# Antibody Fv design against a Bacteroidota DUF2442 domain-containing protein

Target, a DUF2442 domain-containing protein from Bacteroidota: MYLSIKEVQPQNNFQLLLIYNNGEKRLFDMAPYLETGLFRELKDKNIFRTVKPSFDTIEWSNEADIDPEILYKNSVKIN

Starting Fv, with each chain numbered sequentially: VH: QVQLVQSGAEVKKPGSSVKVSCKASGGSSSDDVYIISWVRQAPGQGLEWMGGIINNNDEPNYAQKFQGRVTITADESTSTAYMELSSLRSEDTAVYYCARQDIFSGKAVWGQGTTVTVSS VL: DIQMTQSPSSVSTSVGDRVTITCRASQDIYGRLAWYQQKPGKAPKLLIYDTDTLQSGVPSRFSGSGSGTDFTLTISTLQPEDFATYYCQQYSLLSSTFGGGTKVDIK

Here is the predicted structure of the unmutated complex.
């Protein structure tokens, strides 16, 4: 069971600031994923910036989403 | 504007340890996400990253070369970061810098440097 | 650890010349590249971050470019105060690496 995401903020160079509903702030680096499937379209910063919360994960306007386990486990806590 | 002020020069014997401090002063924003890095420069040599710590995080990262000898810590209440290097050798003679770097952009501010001399 | 290969190691040049310095990363660094100028006895001074973004107060004769693994610092018209050593830096949450440096000397 993974925490729900309160807010996601796209940052420079394909990084994402995640704010979880328990107050945790975590940084997720999208760069390693940008060569695979729908994530390739996220190299367009106009699409990358459409990211929004979707329960325990995030999604973009092109309907890409990311495994909530990968999102949490591979992010770095920064608070 | 943030300024980084480091502790003073040190002369050390081989086998001992040194701990250098780096205090942030001036205006700062709690909204910033930054890393405090430690970088050294031996006489006539280039810049060598030793490790770093993210603000308000107690999980530092170290360059492989320094694993086991360097400890980086931060004290949020005093706005001070520390780097401790143990088992000193003459090859550790260098200027040690701290730098605060925004992890999203890479924009950085540097301390003035601390000269550590290791001699018997 | 990511390796940064910087070239040339030194260049002898004249005021007014165009100077080009390159850095190559051992893997894609996604534009997370900064350039520094350092003069003897001084801390490094940030010139460019995020590959091509000029730091406030840095003259426009400095420019950066590149992507993937290959990056370039250009000084379009060298001035007397530009004689110094230049370093590239890749940066990330987990690690950072500097290039070996390029000494720019007067001819």
């Amino acid at each position: 069971m993974y925490l729900s995401i309160k807010e996601v903020q796209p940052q420079n160079n394909f990084q994402l600031l995640l704010i979880y509903n328990n107050g945790e702030k975590r940084l997720f680096d999208m760069a390693p994923y940008l060569e695979t499937g729908l994530f390739r379209e996220l190299k367009d910063k106009n699409i990358f910036r459409t990211v929004k919360p979707s329960f325990d994960t995030i999604e973009w306007s092109n309907e890409a989403d990311i495994d909530p386990e990968i999102l949490y486990k591979n992010s770095v806590k920064i608070n | 504007q943030v300024q980084l002020v480091q502790s003073g020069a040190e002369v050390k014997k081989p086998g001992s340890s040194v701990k250098v401090s780096c205090k942030a002063s001036g205006g700062s924003s709690s909204d910033d996400v930054y890393i405090i890095s430690w970088v050294r420069q031996a006489p006539g040599q280039g810049l060598e990253w030793m490790g770093g710590i993210i603000n308000n995080n107690d999980e530092p990262n170290y360059a492989q070369k320094f694993q086991g000898r360097v400890t980086i810590t931060a004290d949020e209440s005093t706005s001070t970061a520390y780097m401790e290097l143990s088992s000193l050798r003459s090859e550790d003679t260098a200027v040690y810098y701290c730098a605060r770097q925004d992890i999203f952009s890479g924009k950085a501010v540097w301390g003035q440097g601390t000269t550590v001399t290791v001699s018997s | 650890d990511i390796q940064m290969t910087q070239s040339p190691s030194s260049v002898s040049t004249s005021v007014g010349d165009r100077v080009t310095i390159t850095c190559r990363a051992s893997q894609d660094i996604y534009g997370r590249l900064a350039w520094y100028q350092q003069k003897p006895g001084k801390a490094p001074k940030l010139l460019i971050y995020d590959t091509d973004t000029l730091q406030s107060g840095v003259p426009s004769r400095f420019s950066g470019s590149g992507s993937g693994t290959d990056f370039t610092l250009t000084i379009s018209t060298l001035q007397p105060e530009d004689f110094a050593t230049y370093y590239c830096q890749q940066y990330s949450l987990l690690s950072s690496t500097f290039g070996g440096g390029t000494k720019v000397d007067i001819k």

All structures and changes in binding described here were computed, not measured.

Mutant 1. After light-chain S92R, the binder showed a large gain in predicted affinity over the starting design, which was the initial reference. S92, in CDR-L3, had made no lasting contact with the target. The arginine formed a salt bridge with target D29, a strand residue already paired with light-chain R32. The contacts of CDR-H3 changed too: heavy-chain I103 reached target I78, and heavy-chain F104 added contact with target L17 and a backbone hydrogen bond to target Q15. Light-chain L93 lost contact with target L27. The long, positively charged side chain probably helped by reaching a carboxylate that serine could not, and the closer fit of CDR-H3 may have contributed. This mutant became the reference.

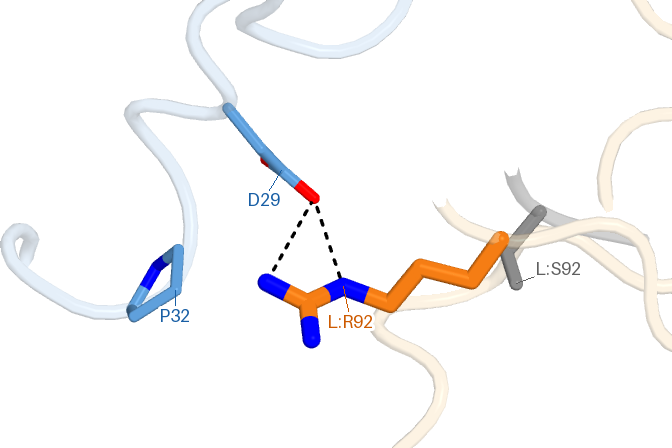
Light-chain S92R with target D29 and P32, the old side chain in gray, the new one in orange and the target residues in blue. In every panel, a dashed line is a polar contact in that particular model; the text goes by what most predictions agree on, which may be fewer bonds.

Mutant 2. The binder bearing heavy-chain S105N performed like the reference in the predictions. S105, in CDR-H3, only grazed target N12, whereas the larger asparagine rested against it. The added contact brought no detectable benefit, which suggested that covering N12 from this position was worth little. Serine was retained.

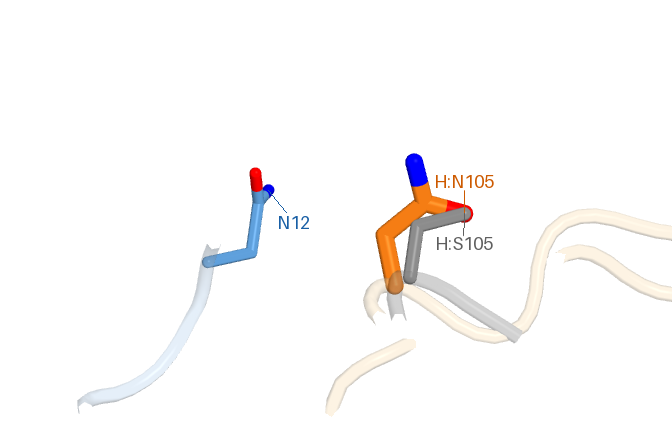
Heavy-chain S105N beside target N12.

Mutant 3. The predicted effect of heavy-chain F104L on binding was strongly detrimental. F104, in CDR-H3, lay against the target strand residues Q11, Q15, L17 and L27, and its backbone hydrogen-bonded to Q15. Leucine preserved these interactions except the one with L17. Both side chains are hydrophobic, so the loss suggested that this site also needed the reach and broad, flat face of an aromatic ring. The replacement was discarded.

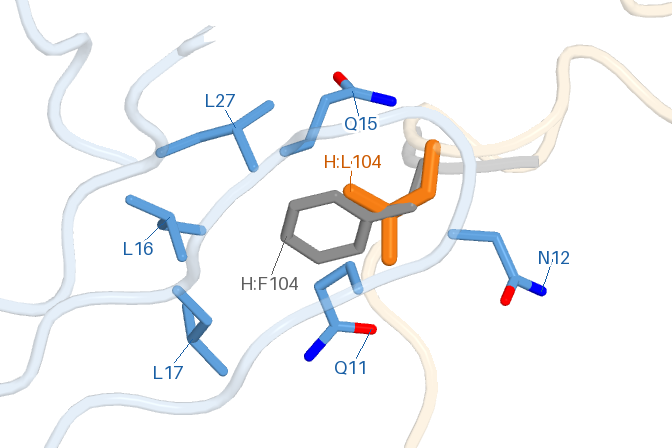
Heavy-chain F104L with target Q11, N12, Q15, L16, L17 and L27.

Mutant 4. As a result of heavy-chain F104V and light-chain D50R/R92K, much of the predicted affinity toward the target was lost. The mutant could not be placed reliably on the target, so its contacts were unknown. Valine removed the ring that had covered the target strands. Arginine reversed the charge of light-chain D50, the CDR-L2 residue that had hydrogen-bonded to target N13. Lysine kept a positive charge where R92 had paired with target D29, but offered a shorter side chain with fewer hydrogen-bond donors. Any of these could have contributed, and none was kept.

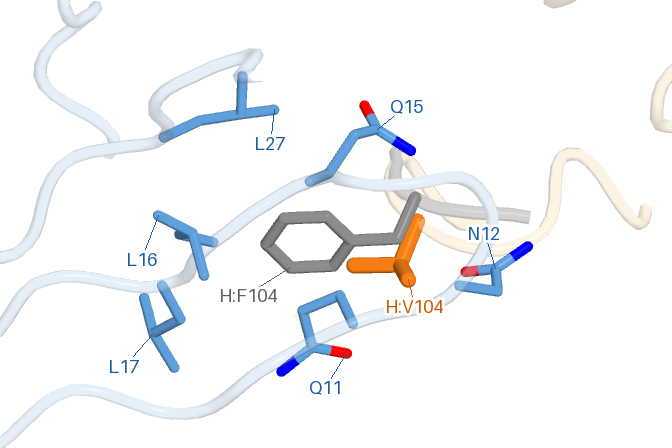
Heavy-chain F104V, overlaid on the reference pose, with target Q11, N12, Q15, L16, L17 and L27.

Mutant 5. After heavy-chain Q101R/F104W and light-chain L94N, the binder showed a gain in predicted affinity over the reference. W104 kept the contacts of the phenylalanine, extended them to target L16 and added a backbone hydrogen bond to target N13. Neither glutamine nor arginine at heavy-chain 101, in CDR-H3, engaged the target consistently. Light-chain N94, in CDR-L3, lay against target V76 as the leucine had, while heavy-chain I103 lost contact with target I78. The larger indole ring covering more of the strand surface was a plausible explanation, but the replacements were made together and the gain could not be assigned to any one. All three were carried forward in the new reference.

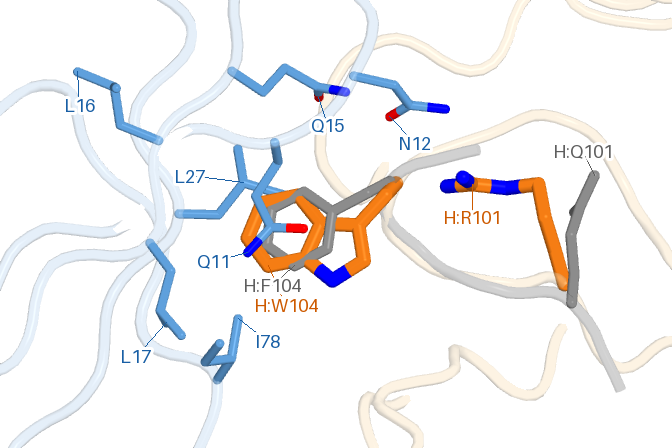
Heavy-chain Q101R/F104W with target Q11, N12, Q15, L16, L17, L27 and I78.

Mutant 6. The binder bearing heavy-chain W104E underperformed the reference by a wide margin in the predictions. Glutamate only brushed target Q11 and N12, giving up the tryptophan's broad contact and its backbone hydrogen bonds. Elsewhere, light-chain D50 lost its hydrogen bond to target N13, and light-chain R32 left target Q15. New interactions did not compensate: heavy-chain I54 met target V76, heavy-chain D58 formed a salt bridge with target K77, and light-chain R32 gained a hydrogen bond to N13. A smaller, charged side chain was presumably a poor match for a surface rich in leucine. Tryptophan was retained.

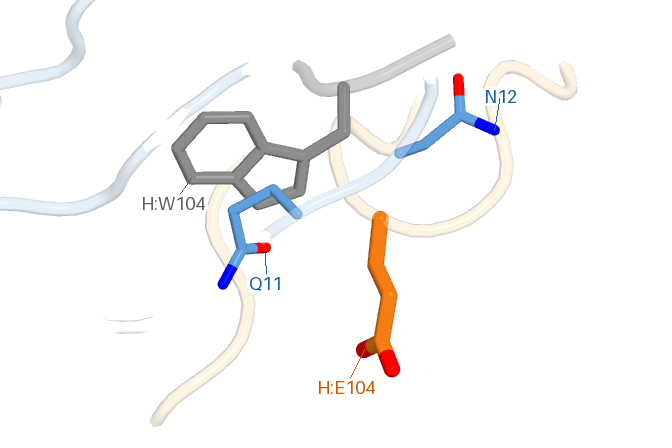
Heavy-chain W104E with target Q11 and N12, the reference binder overlaid on the mutant's pose.

Mutant 7. The predicted effect of heavy-chain S105I on binding was neutral. In this reference S105 had no persistent contact with the target, and isoleucine reached target N12. A polar side chain in mutant 2 and now a hydrophobic one had each made this contact without benefit, so the position appeared tolerant but unimportant. The reference was unchanged.

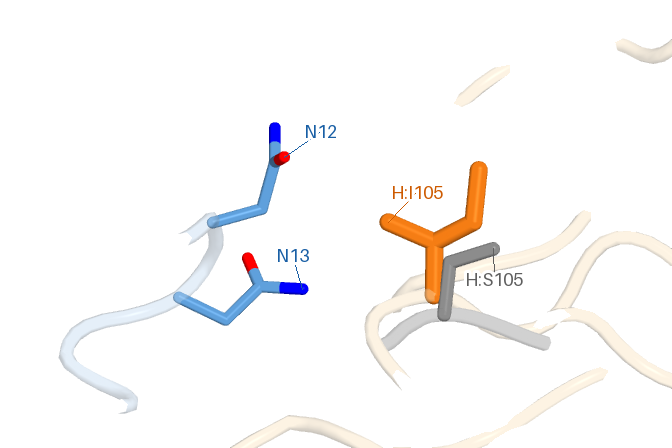
Heavy-chain S105I beside target N12 and N13.

Mutant 8. As a result of heavy-chain I54L/N57F/W104M, predicted affinity was lost to a large degree, and the model gave no dependable binding position. In the reference, CDR-H2 held the target's C-terminal loop: heavy-chain I54 rested on target I78, while heavy-chain N57 hydrogen-bonded to the backbone of target K77 and touched N79. Leucine changed the branching of the first side chain, and phenylalanine removed the polar amide of the second. Methionine replaced the rigid ring at 104 with a thin, flexible chain. The result fitted the earlier losses at 104, so it said little about the CDR-H2 replacements individually. All were dropped.

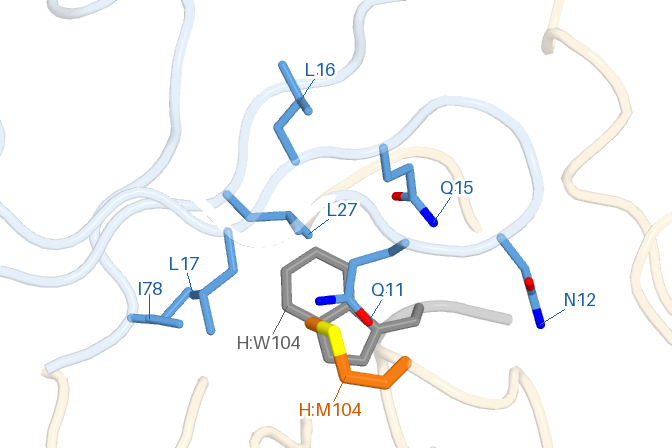
Heavy-chain W104M with target Q11, N12, Q15, L16, L17, L27 and I78.

Mutant 9. After light-chain D50R, the binder showed a loss in predicted affinity relative to the reference. Arginine still hydrogen-bonded to target N13 and also lay against it, and heavy-chain D58 gained a salt bridge with target K77. The only contact lost was between light-chain R32 and target Q15, so the contacts did not fully explain the result. One possibility was that a bulky positive residue disturbed R32, which also bound N13, whereas the short, negative aspartate complemented it. D50 was kept.

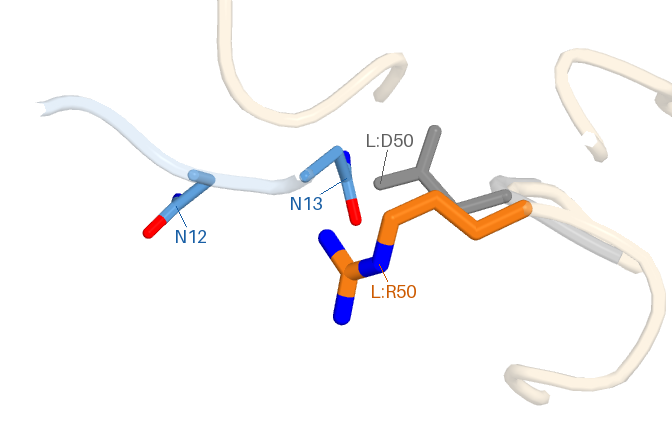
Light-chain D50R beside target N12 and N13.

Mutant 10. The binder bearing heavy-chain I54R/N57D and light-chain R32Y fell far short of the reference in the predictions, with no reliable model of the complex. In the reference, light-chain R32 in CDR-L1 formed a salt bridge with target D29, hydrogen-bonded to the backbone of N13 and lay along N13 and Q15. Tyrosine could not supply that charge. In the heavy chain, arginine put a charge where I54 had met the hydrophobic target I78, and aspartate lacked the amide with which N57 could donate a hydrogen bond to the backbone of target K77. Their separate effects were unknown, and none was adopted.

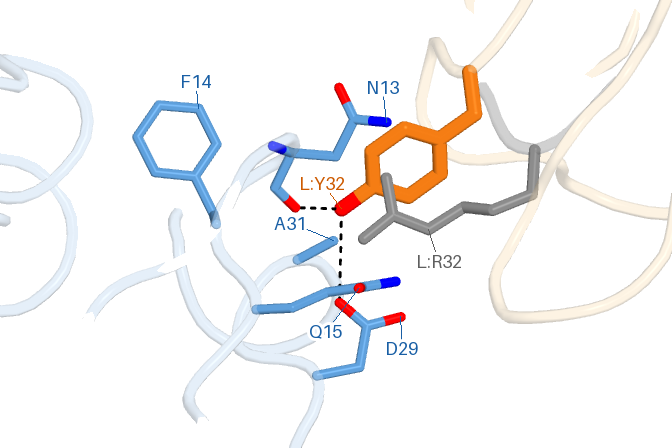
Light-chain R32Y with target N13, F14, Q15, D29 and A31.

Mutant 11. The predicted effect of light-chain Y30F on binding was neutral. Y30, in CDR-L1, sat against the target helix residues A31 and P32, and phenylalanine did the same. Light-chain R32 lost some contact with target N13 at no evident cost. The ring therefore seemed sufficient for this small nonpolar patch, with the hydroxyl adding little. Tyrosine stayed in the reference.

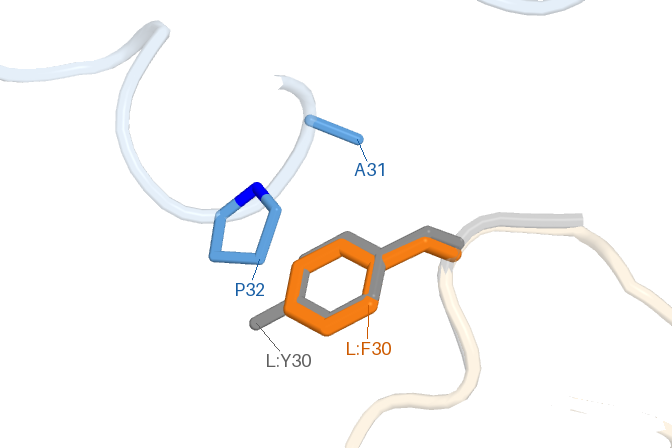
Light-chain Y30F with target A31 and P32.

Mutant 12. As a result of light-chain Y30L, much of the predicted affinity was lost, and the binder's position on the target became uncertain. Leucine kept the hydrophobic character of the position but removed the ring that had covered target A31 and P32. Together with the tolerance of phenylalanine, this suggested that a flat aromatic face was needed, in keeping with the tendency of aromatic rings to stack against proline. The replacement was discarded.

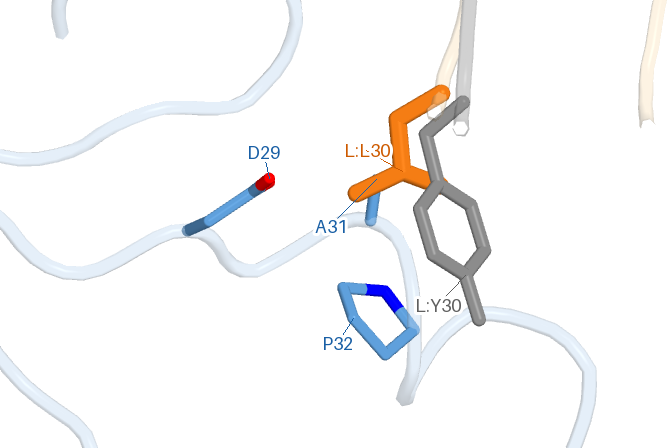
Light-chain Y30L, overlaid on the reference pose, with target D29, A31 and P32.

Mutant 13. After heavy-chain D32S and light-chain Y30I/R32K, the binder showed a large loss in predicted affinity relative to the reference. No trustworthy placement was obtained. Heavy-chain D32, in CDR-H1, had made no regular contact with the target. Isoleucine, like leucine before it, removed the ring from target A31 and P32. Lysine preserved the charge at light-chain 32 but lacked the guanidinium group, which can engage several partners such as target N13 and D29 at once. Losing the ring might have been enough by itself, so the tolerance for lysine remained unresolved. The reference was unchanged.

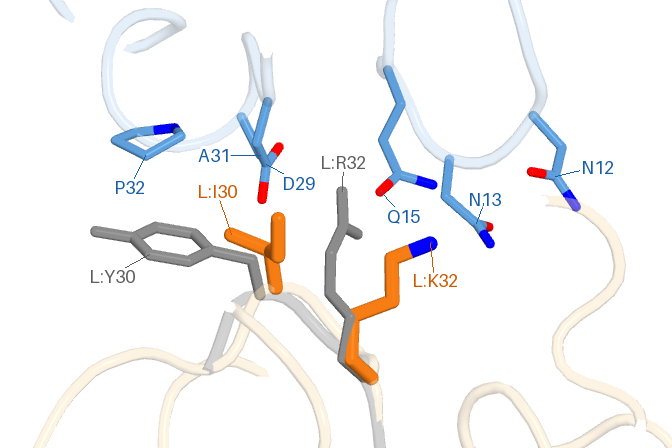
Light-chain Y30I/R32K, overlaid on the reference pose, with target N12, N13, Q15, D29, A31 and P32.

Mutant 14. The binder bearing light-chain R32L greatly underperformed the reference in the predictions and could not be positioned with any certainty. A leucine side chain can form neither the salt bridge to target D29 nor the hydrogen bond to the backbone of target N13. Because this replacement was made alone, it showed that the model depended on R32 even with light-chain R92 still available to pair with D29. The arginine's likely role was to link N13, Q15 and D29 across a polar surface, and it was retained.

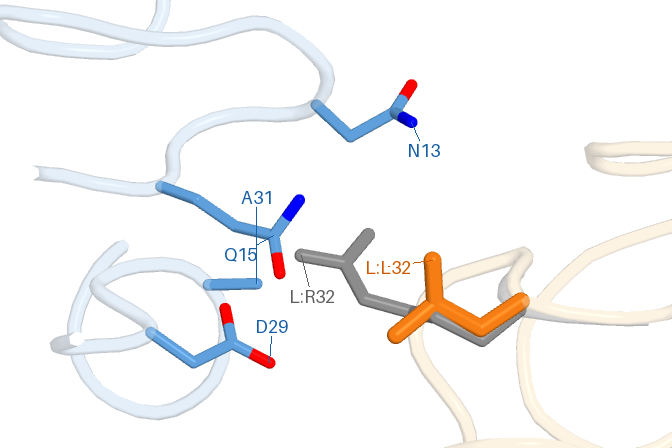
Light-chain R32L, overlaid on the reference pose, with target N13, Q15, D29 and A31.

Mutant 15. The predicted effect of light-chain N94T on binding was neutral. Asparagine had rested against target V76, which threonine only skimmed. Heavy-chain N57 also lost contact with target N79, as did heavy-chain I103 with target L27. These contacts appeared to contribute little, and a close fit at light-chain 94 did not seem necessary. N94 was kept.

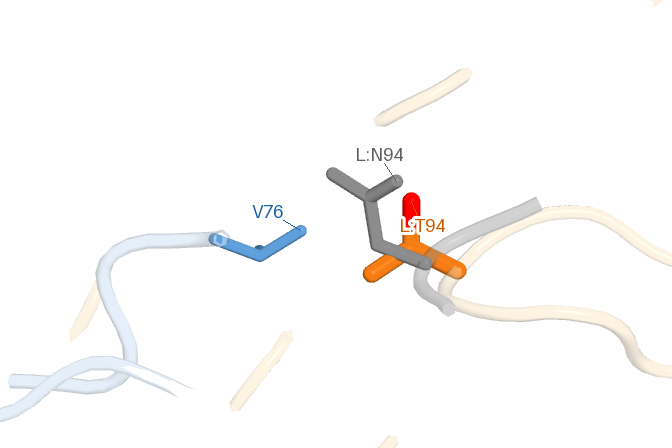
Light-chain N94T beside target V76.

Mutant 16. As a result of heavy-chain N57H and light-chain Y30W/D50W, predicted affinity fell sharply, and no credible arrangement of the complex emerged. Histidine changed the shape of the group that had hydrogen-bonded to the backbone of target K77. Tryptophan at light-chain 30 remained aromatic but put a larger ring where tyrosine had met target A31 and P32. At light-chain 50 it replaced the small, acidic partner of target N13 with a bulky one. Crowding was a possible cause, although no single replacement could be blamed. None was carried forward.

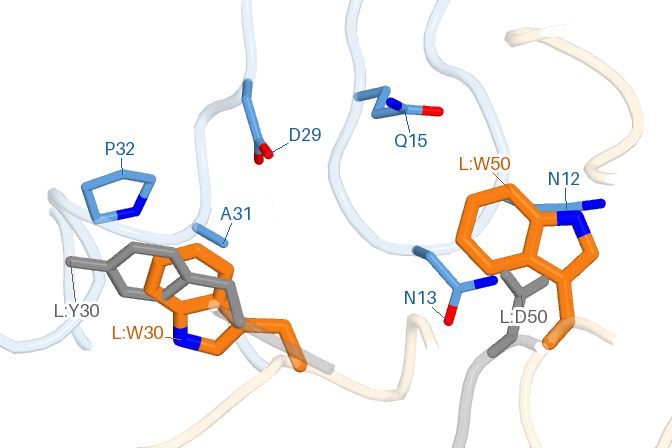
Light-chain Y30W/D50W with target N12, N13, Q15, D29, A31 and P32.

The best design overall was mutant 5, which carried heavy-chain Q101R/F104W and light-chain S92R/L94N. It was predicted to bind far better than the starting Fv, and its interface was modelled with confidence.

Final Fv: VH: QVQLVQSGAEVKKPGSSVKVSCKASGGSSSDDVYIISWVRQAPGQGLEWMGGIINNNDEPNYAQKFQGRVTITADESTSTAYMELSSLRSEDTAVYYCARRDIWSGKAVWGQGTTVTVSS VL: DIQMTQSPSSVSTSVGDRVTITCRASQDIYGRLAWYQQKPGKAPKLLIYDTDTLQSGVPSRFSGSGSGTDFTLTISTLQPEDFATYYCQQYRLNSSTFGGGTKVDIK

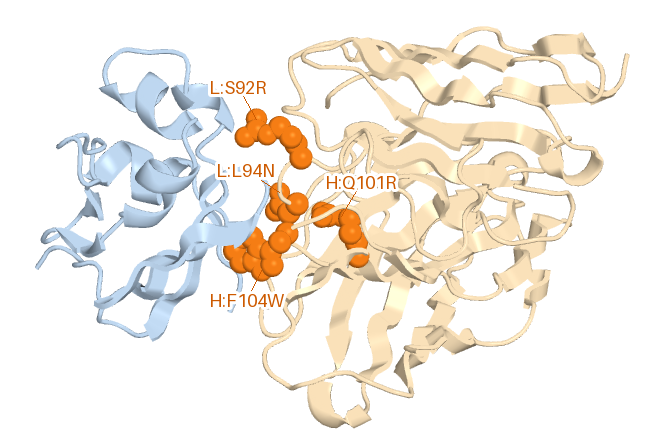
The final complex, with the target in pale blue, the binder in pale orange and the side chains that differ from the start as orange spheres.

Against this target, the predictions favored a large aromatic residue at heavy-chain 104, covering the strand surface formed by target Q11, Q15, L16, L17 and L27. They also favored arginine at both light-chain 32 and 92 to pair with target D29, and tyrosine or phenylalanine at light-chain 30 against target A31 and P32. Aspartate was preferred to arginine at light-chain 50, beside target N13. In the final model, heavy-chain V33, I54, N57 and E59 and light-chain L93 held the target's C-terminal loop, with nonpolar side chains on V76 and I78 and polar ones at K77, although none of these was tested alone. Heavy-chain 105 and light-chain 94 tolerated the single replacements tried but gained nothing from them. The predictions argued against aliphatic or acidic residues at heavy-chain 104, against an aliphatic residue at light-chain 30, and against exchanging light-chain R32 for a hydrophobic side chain.